Client: The target is an AbiEi family antitoxin domain-containing protein (type IV toxin-antitoxin system) from a Verrucomicrobiota bacterium: MTLLKKSALKNQTRLFTVASSQGGYFTAKQAENAGFIRTNHAYHVRVGNWERQHPGIFRLAYYPFPSRSDLILWSLWSRDHNDVPRGIYSHQSALSIYDLSNLMPSKLHMTVPWKFRKGSKIPPVLRLHFSDLQPSEIEERDGYQVTRPMKTILDLIEAKEISNGQVSQALHEARTRGLVTEKEIQKNHIQLAPFLF

The starting nanobody, numbered sequentially along its chain, is: QVQLVESGGGLAKPGGSLRLSCVATGTFIKILVMGWYRQAPGKDRELVAEITKGGTTTYADSVKGRFTISRDDAKNAVYLQMSDLKSEDTAVYYCNIHLVLEEDGPLYGKDYWGQGTRVTVSS

This is the structural model for those sequences.
Amino acid sequence: MTLLKKSALKNQTRLFTVASSQGGYFTAKQAENAGFIRTNHAYHVRVGNWERQHPGIFRLAYYPFPSRSDLILWSLWSRDHNDVPRGIYSHQSALSIYDLSNLMPSKLHMTVPWKFRKGSKIPPVLRLHFSDLQPSEIEERDGYQVTRPMKTILDLIEAKEISNGQVSQALHEARTRGLVTEKEIQKNHIQLAPFLF
Amino acid sequence: QVQLVESGGGLAKPGGSLRLSCVATGTFIKILVMGWYRQAPGKDRELVAEITKGGTTTYADSVKGRFTISRDDAKNAVYLQMSDLKSEDTAVYYCNIHLVLEEDGPLYGKDYWGQGTRVTVSS
Repeated sequence: MTLLKKSALKNQTRLFTVASSQGGYFTAKQAENAGFIRTNHAYHVRVGNWERQHPGIFRLAYYPFPSRSDLILWSLWSRDHNDVPRGIYSHQSALSIYDLSNLMPSKLHMTVPWKFRKGSKIPPVLRLHFSDLQPSEIEERDGYQVTRPMKTILDLIEAKEISNGQVSQALHEARTRGLVTEKEIQKNHIQLAPFLF
Repeated sequence: QVQLVESGGGLAKPGGSLRLSCVATGTFIKILVMGWYRQAPGKDRELVAEITKGGTTTYADSVKGRFTISRDDAKNAVYLQMSDLKSEDTAVYYCNIHLVLEEDGPLYGKDYWGQGTRVTVSS
């Protein structure tokens, strides 16, 4: 195997490793770090090796789509200039992720830091909320993050974007399924009291 | 399109107090973060205090317990109450505001800076 062919195989292996942890998705910067220079990215799309999903975001062609691949895509969209995702799914979208509601929100609810910046238009599919979330309020998932169930309930109480009955139903379901503990409920009793019936 | 009007600086004696004000005017949707930075002669600009729309405050260690930041969203204003002033607090103080101009626009989240107001603390 020539040095050129050996180098190309190494680059492809690095890219596959990154993409396989992200549902087949990767960023232009991740491709560059794997050894794919930027002037060649359009070539890989043109010849069918990659599929462009959003400006600066690609997928490996023919990679199987996971369920809720949309959550991976928009998490990558939320990346800062260091290529670190900053968006955390929350509110109505977190309820859907935990199966705590039959609501069908028209947008993906995402919480970003207060100083969040993007140099491009916010995708119409997103509804942004602002908070500097604590690590203890965040759950890791495959390729994205979501607020933990208690934080999700508390956010919905504060936002008042769904009915009190819908909040109470989600809280009861979360309690019954063990997604929130009795200790957590007691700790937040003042805020939760109107919804505990 | 956005203008910041600062006031309240001046001369103070050690142990004294000053209150800085900054009012944002212009066309924008909402203000996410408001704050104060300062720059002493020959030094880099540093954060003094900031406050989010949600009410969370951050202070530089050198001013904790002496300075208090607050905001009035009805007036689009941020205030810095400075107490127990020290010579080390001598600097030009800059208002900084991070805001949303347009929800549908090409940019989301922009920083604006005031022209600065001088605070001098000398015995």

Consultant: All structures and effects on binding here are computed predictions, not measurements.

Client: What does H98F do in the binder's CDR3?

Consultant: The modelled interface deteriorates sharply. H98 rests against target K115 and R117 and hydrogen bonds to the backbone of target F116. Phenylalanine is bulkier and cannot make that bond, which may be why no reliable pose emerges.

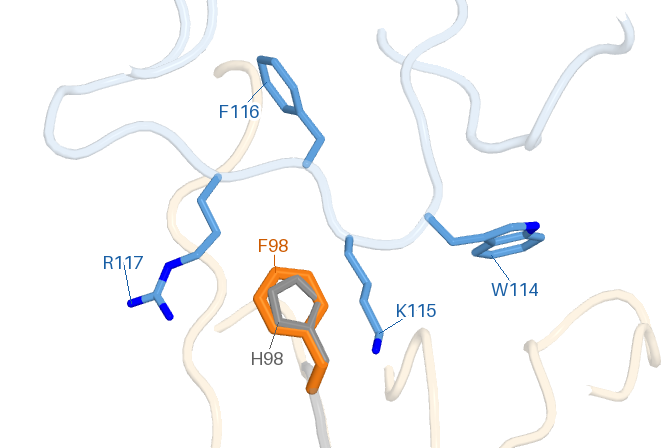
H98F laid onto the earlier pose near target W114 to R117, with the old side chain gray, the new one orange and target residues blue. Throughout, dashed lines are the polar contacts of just the one model drawn; the text counts only contacts that most of the models share.

Client: And G105P, further along that loop?

Consultant: It underperforms the starting design in silico. G105 only grazes target K121, yet with proline the complex has no dependable pose. The ring may restrict a backbone shape the loop needs.

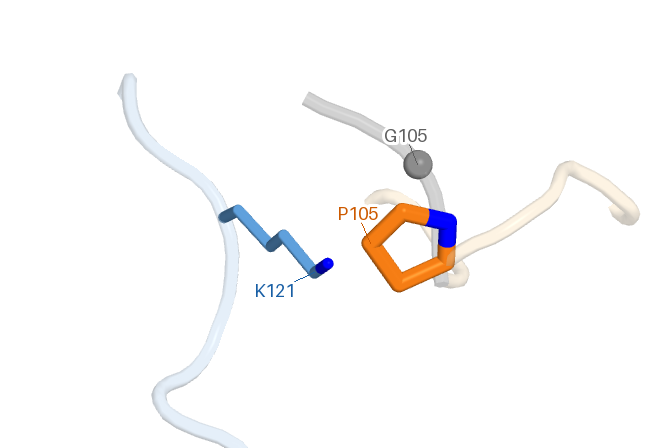
G105P laid onto the earlier pose beside target K121.

Client: How does L107M fare?

Consultant: Computed binding is essentially unchanged. In CDR3, L107 lies against target G119, while methionine just brushes K118 and G119. A flexible hydrophobic side chain of similar size seems an adequate substitute.

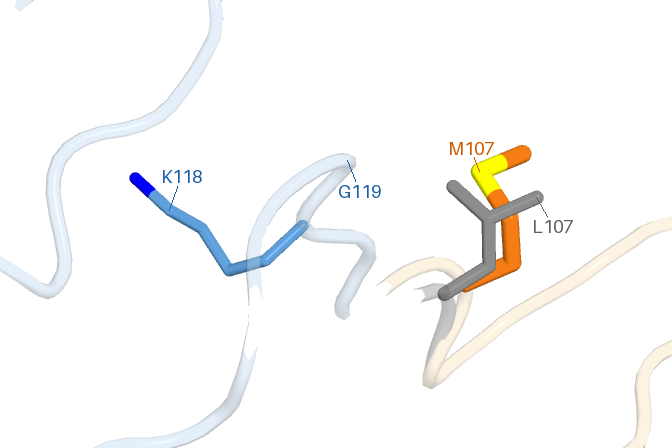
L107M with target K118 and G119.

Client: What about K53G+L101E?

Consultant: The modelled interface improves, making this the best design so far. In CDR2, K53 leans on target W114, which glycine hardly reaches. CDR3 position 101 has no stable target contact before or after. The contacts don't explain the gain. A more negative binder may suit this lysine- and arginine-rich site, but neither edit can be credited alone.

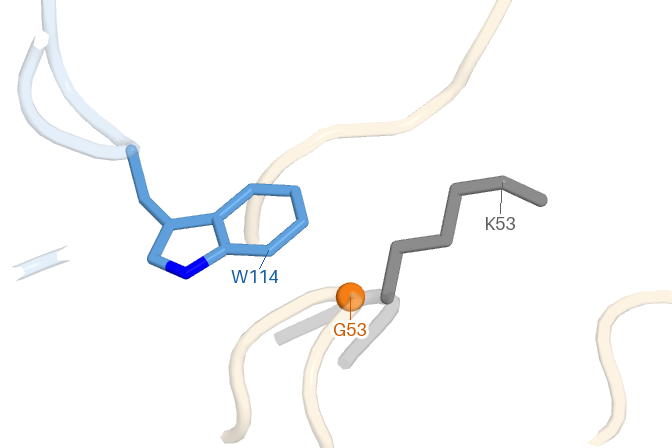
K53G beside target W114.

Client: With those carried forward, what does L32Y+L107F do?

Consultant: Computed binding drops steeply. L32 in CDR1 sits against target W114 and F130, and L107 against G119, but with both replaced there is no trustworthy pose. The larger rings may crowd the interface, though this variant cannot show which is responsible.

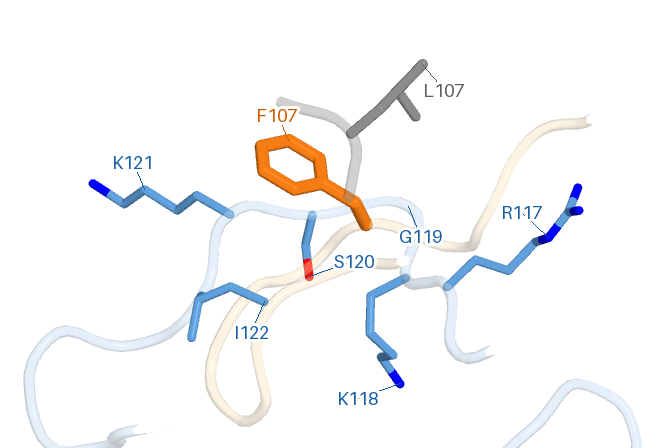
L107F laid onto the earlier pose along target R117 to I122.

Client: What happens with H98Q?

Consultant: It underperforms the best design so far by a wide margin. Histidine's contacts with target K115, F116 and R117 give way to an uncertain pose. Glutamine can hydrogen bond, so polarity alone seems insufficient, and its reach or flexibility may be a poor match.

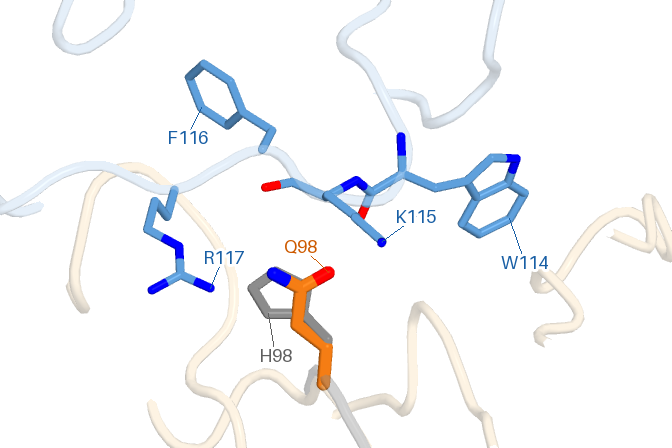
H98Q laid onto the earlier pose near target W114 to R117.

Client: And P106G in CDR3?

Consultant: Computed binding rises substantially, and this becomes the best design so far. P106 makes a backbone hydrogen bond with target S120, whereas glycine only skims K121. The pose shifts, however. Binder Y108 loses its backbone bond to target K118, but binder K30 gains contact with target F130, and binder T52 and T58 engage target K115, the latter through a hydrogen bond. Removing proline's constraint presumably lets the binder settle more favorably.

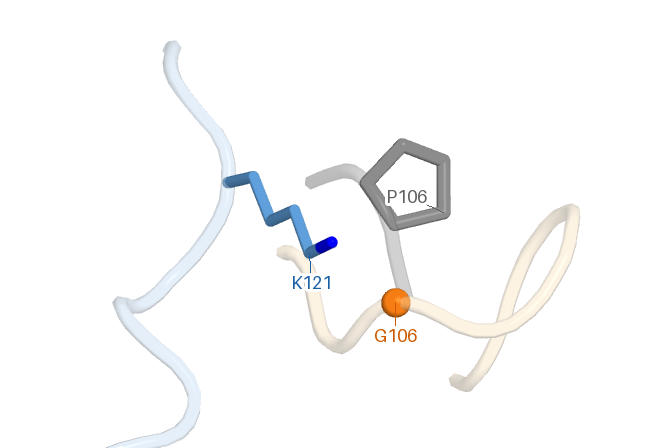
P106G near target K121, with the old binder laid onto the new pose.

Client: Keeping P106G, what does K30Y do in CDR1?

Consultant: The modelled interface gets worse. K30 lies across both target W114 and F130, while tyrosine keeps only F130. Lysine's flexible carbon chain may span the two aromatics better than a rigid ring can.

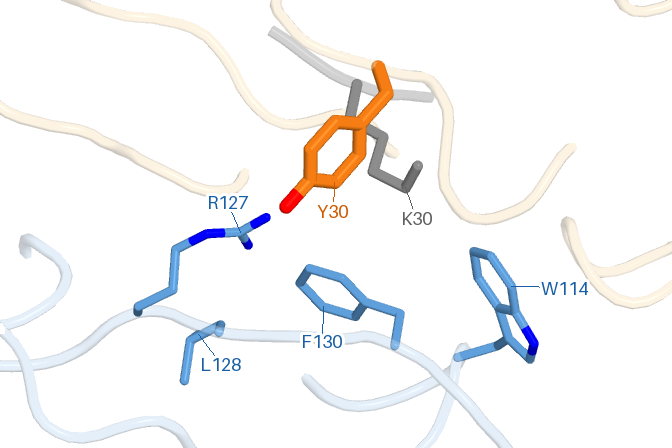
K30Y with target W114, R127, L128 and F130.

Client: How about G53Y+H98Q?

Consultant: This variant falls far behind in silico. Beforehand, G53 grazes target W114 and H98 rests on R117, and afterwards the pose is unreliable. H98Q is already damaging alone, so this says little about tyrosine at 53.

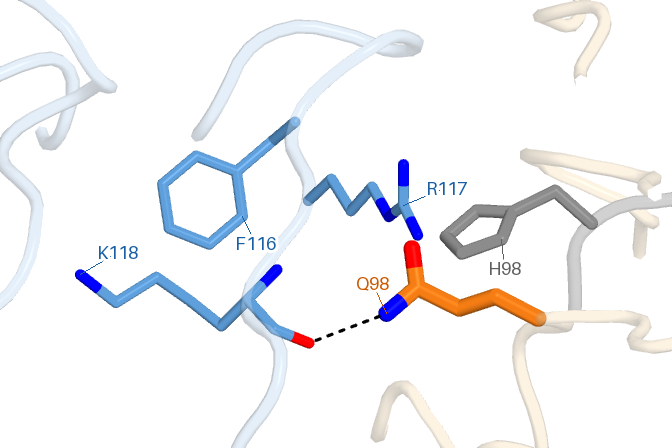
H98Q with target F116, R117 and K118.

Client: What comes of L107G?

Consultant: Computed binding goes down heavily. In the best design so far, L107 nestles against target I122 and shares a backbone hydrogen bond with it. Glycine merely brushes K118, G119 and S120. The pose moves, and despite some new contacts, binder K30 loses target W114 while binder T52 and T58 lose target K115. Leucine's hydrophobic bulk probably helps hold the loop in place.

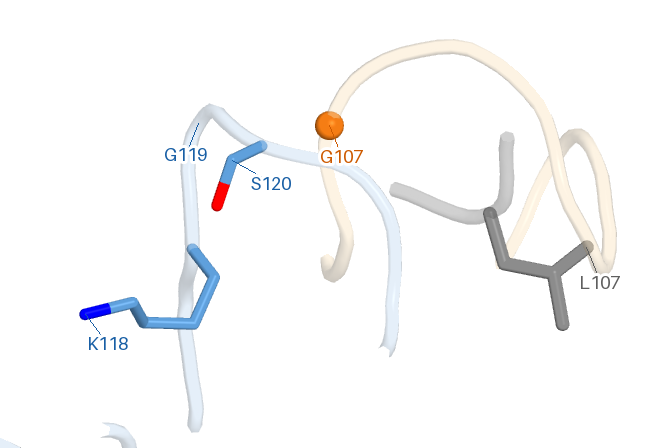
L107G near target K118, G119 and S120, with the old binder laid onto the new pose.

Client: And G109F, also in CDR3?

Consultant: It outperforms in silico and takes over as the best design so far. G109 scarcely meets target K118, but phenylalanine contacts F116, R117, K118, I122, L128 and F130. It appears to fill a largely hydrophobic hollow between the target's loop and strand residues. Binder V33 also gains target W114 and binder H98 regains its bond to F116, although binder T52 and T58 let go of K115.

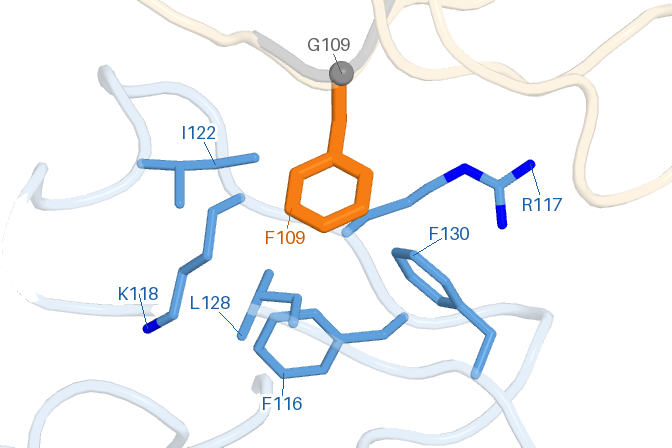
G109F among target F116, R117, K118, I122, L128 and F130.

Client: With F109 in place, what does V33L+T52F do?

Consultant: The modelled interface deteriorates. V33 in CDR1 touches target W114 and K115, while leucine keeps only K115. In CDR2, T52 contacts W114, and phenylalanine adds K115, but binder E50 stops packing against that lysine. Together the larger side chains seem to disturb an already snug fit.

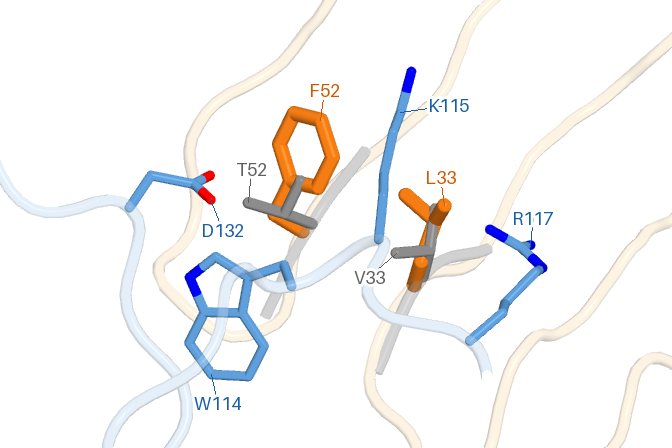
V33L+T52F with target W114, K115, R117 and D132.

Client: What about H98R+F109P?

Consultant: Computed binding falls a long way. Arginine at 98 loses histidine's bond to target F116 and puts a positive charge beside target R117. Proline at 109 retains only I122 from phenylalanine's broad contact patch. Charge repulsion and an emptied hollow are both plausible causes, and they can't be separated here.

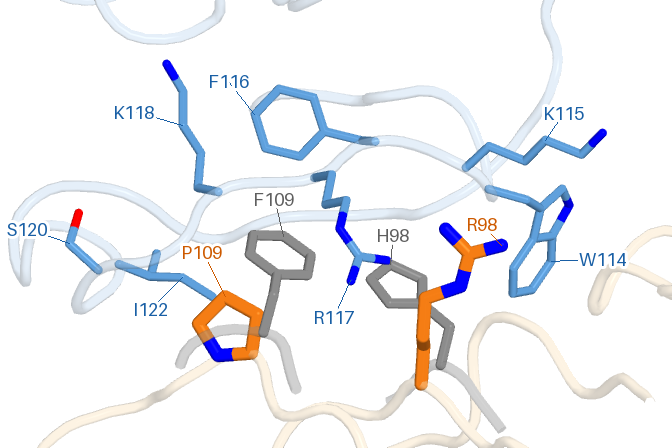
H98R+F109P with target W114 to K118, S120 and I122.

Client: How does H98D+V100I compare?

Consultant: It is about level in silico, so the best design so far stays. Aspartate gives up histidine's contacts with target K115 and F116 but forms a salt bridge with R117, while binder D111 loses its own. In CDR3, isoleucine presses on target I122 and F130, which V100 only grazes. Binder V33 and E50 also lose packing on K115, so gains and losses may cancel.

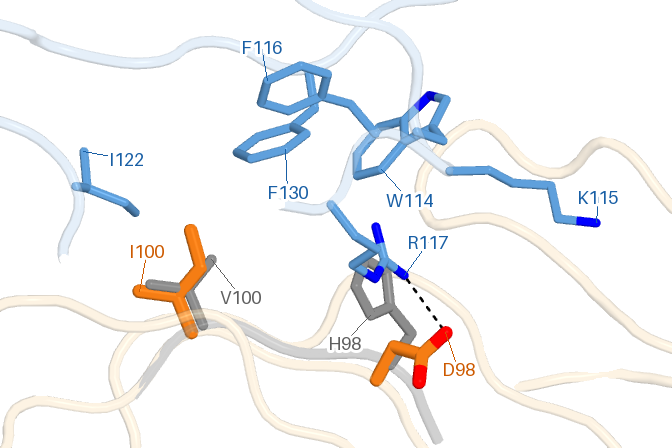
H98D+V100I with target W114 to R117, I122 and F130.

Client: What does L32F do?

Consultant: The modelled interface deteriorates badly. L32 sits against target W114 and F130, but phenylalanine holds no lasting target contact. Binder K30 loses both aromatics too, and binder V33 loses target K115. The ring seems too bulky to fit and may dislodge CDR1, consistent with the earlier variant containing L32Y.

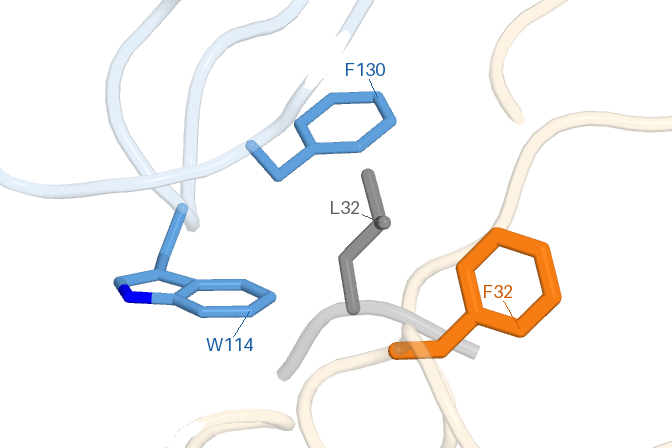
L32F with target W114 and F130.

Client: And H98N?

Consultant: Computed binding holds about steady, and H98 is retained. Asparagine lacks histidine's contacts with target K115 and F116, but lies against R117 and hydrogen bonds to it. Like aspartate, it is short and polar, which may be what this position tolerates. Glutamine is longer, though it is only seen in designs without F109.

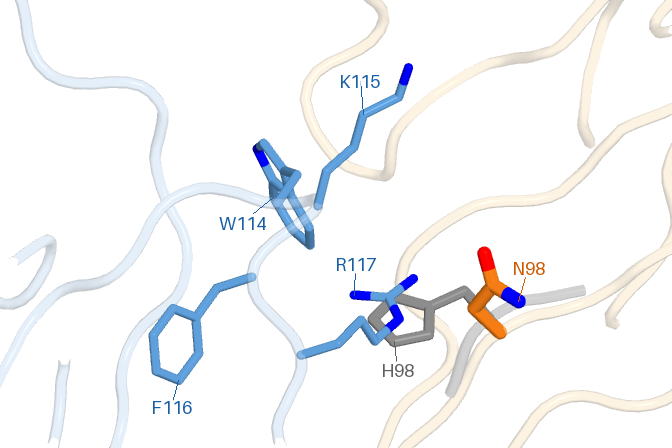
H98N with target W114 to R117.

Client: What is the effect of G106I?

Consultant: The modelled interface is much the same, so glycine stays. Isoleucine rests on target K121, which glycine only skims, with no evident benefit. This suggests that the gain from P106G comes from removing proline more than from any special property of glycine.

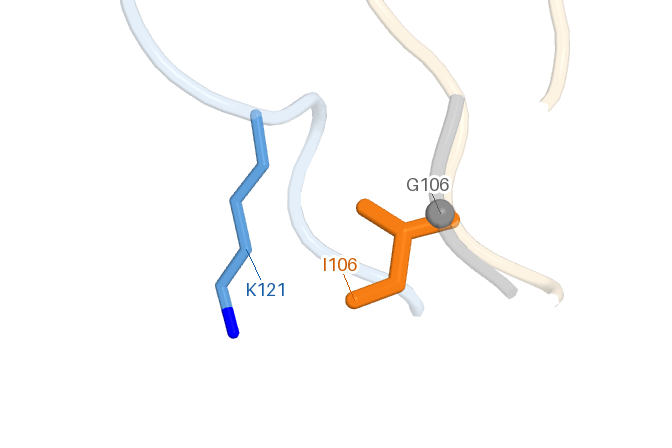
G106I beside target K121.

Client: How does D111R fare in CDR3?

Consultant: Computed binding hardly moves, and the edit is not kept. D111 forms a salt bridge with target R117, while arginine makes no stable target contact. Binder H98 also loses its bond to F116. The salt bridge appears dispensable, and the contacts don't explain why the losses cost so little.

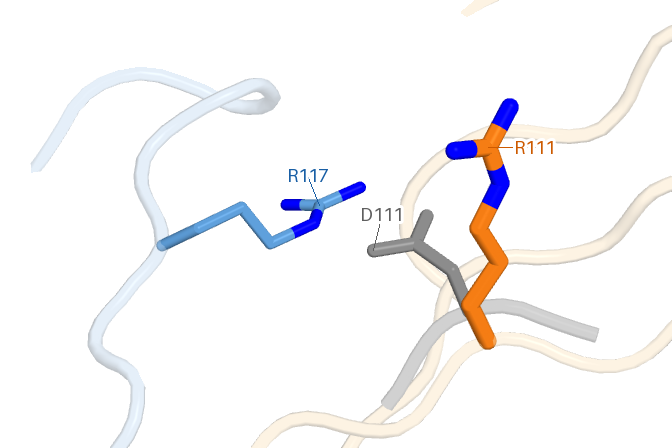
D111R with target R117.

Client: Which design is best overall?

Consultant: The one carrying K53G+L101E+P106G+G109F, which far outperforms the start in silico and has a confidently predicted interface: QVQLVESGGGLAKPGGSLRLSCVATGTFIKILVMGWYRQAPGKDRELVAEITGGGTTTYADSVKGRFTISRDDAKNAVYLQMSDLKSEDTAVYYCNIHLVEEEDGGLYFKDYWGQGTRVTVSS

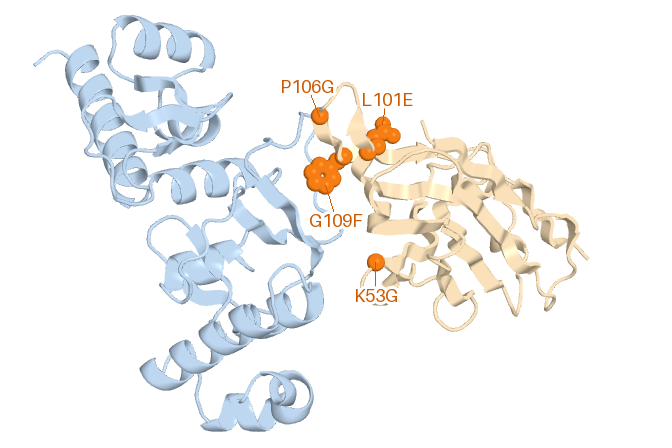
The whole final complex, with the target pale blue, the binder pale orange and side chains that differ from the start as orange spheres.

Client: What does this target want from a binder?

Consultant: The predictions favor close hydrophobic packing on the target's W114 to I122 loop and on strand residues L128 and F130. In the binder, phenylalanine at 109 fills the space between them, and leucine at 107 holds against target I122. Methionine also serves at 107 in the starting design. The target's W114 and F130 are best met by the binder's flexible K30 and compact L32, with the small V33 and T52 beside W114.

At binder position 98, facing target R117, the predictions favor histidine or a short polar residue such as asparagine, or aspartate alongside V100I. Binder E50 pairs with target K115 but is never varied, while the D111 salt bridge looks optional. The paired K53G+L101E edits help for reasons that remain uncertain.

The predictions argue against proline at 105 or 106, glycine at 107, aromatic rings at 30 or 32, and phenylalanine or glutamine at 98. They also disfavor enlarging 33 and 52 together, and combining arginine at 98 with proline at 109.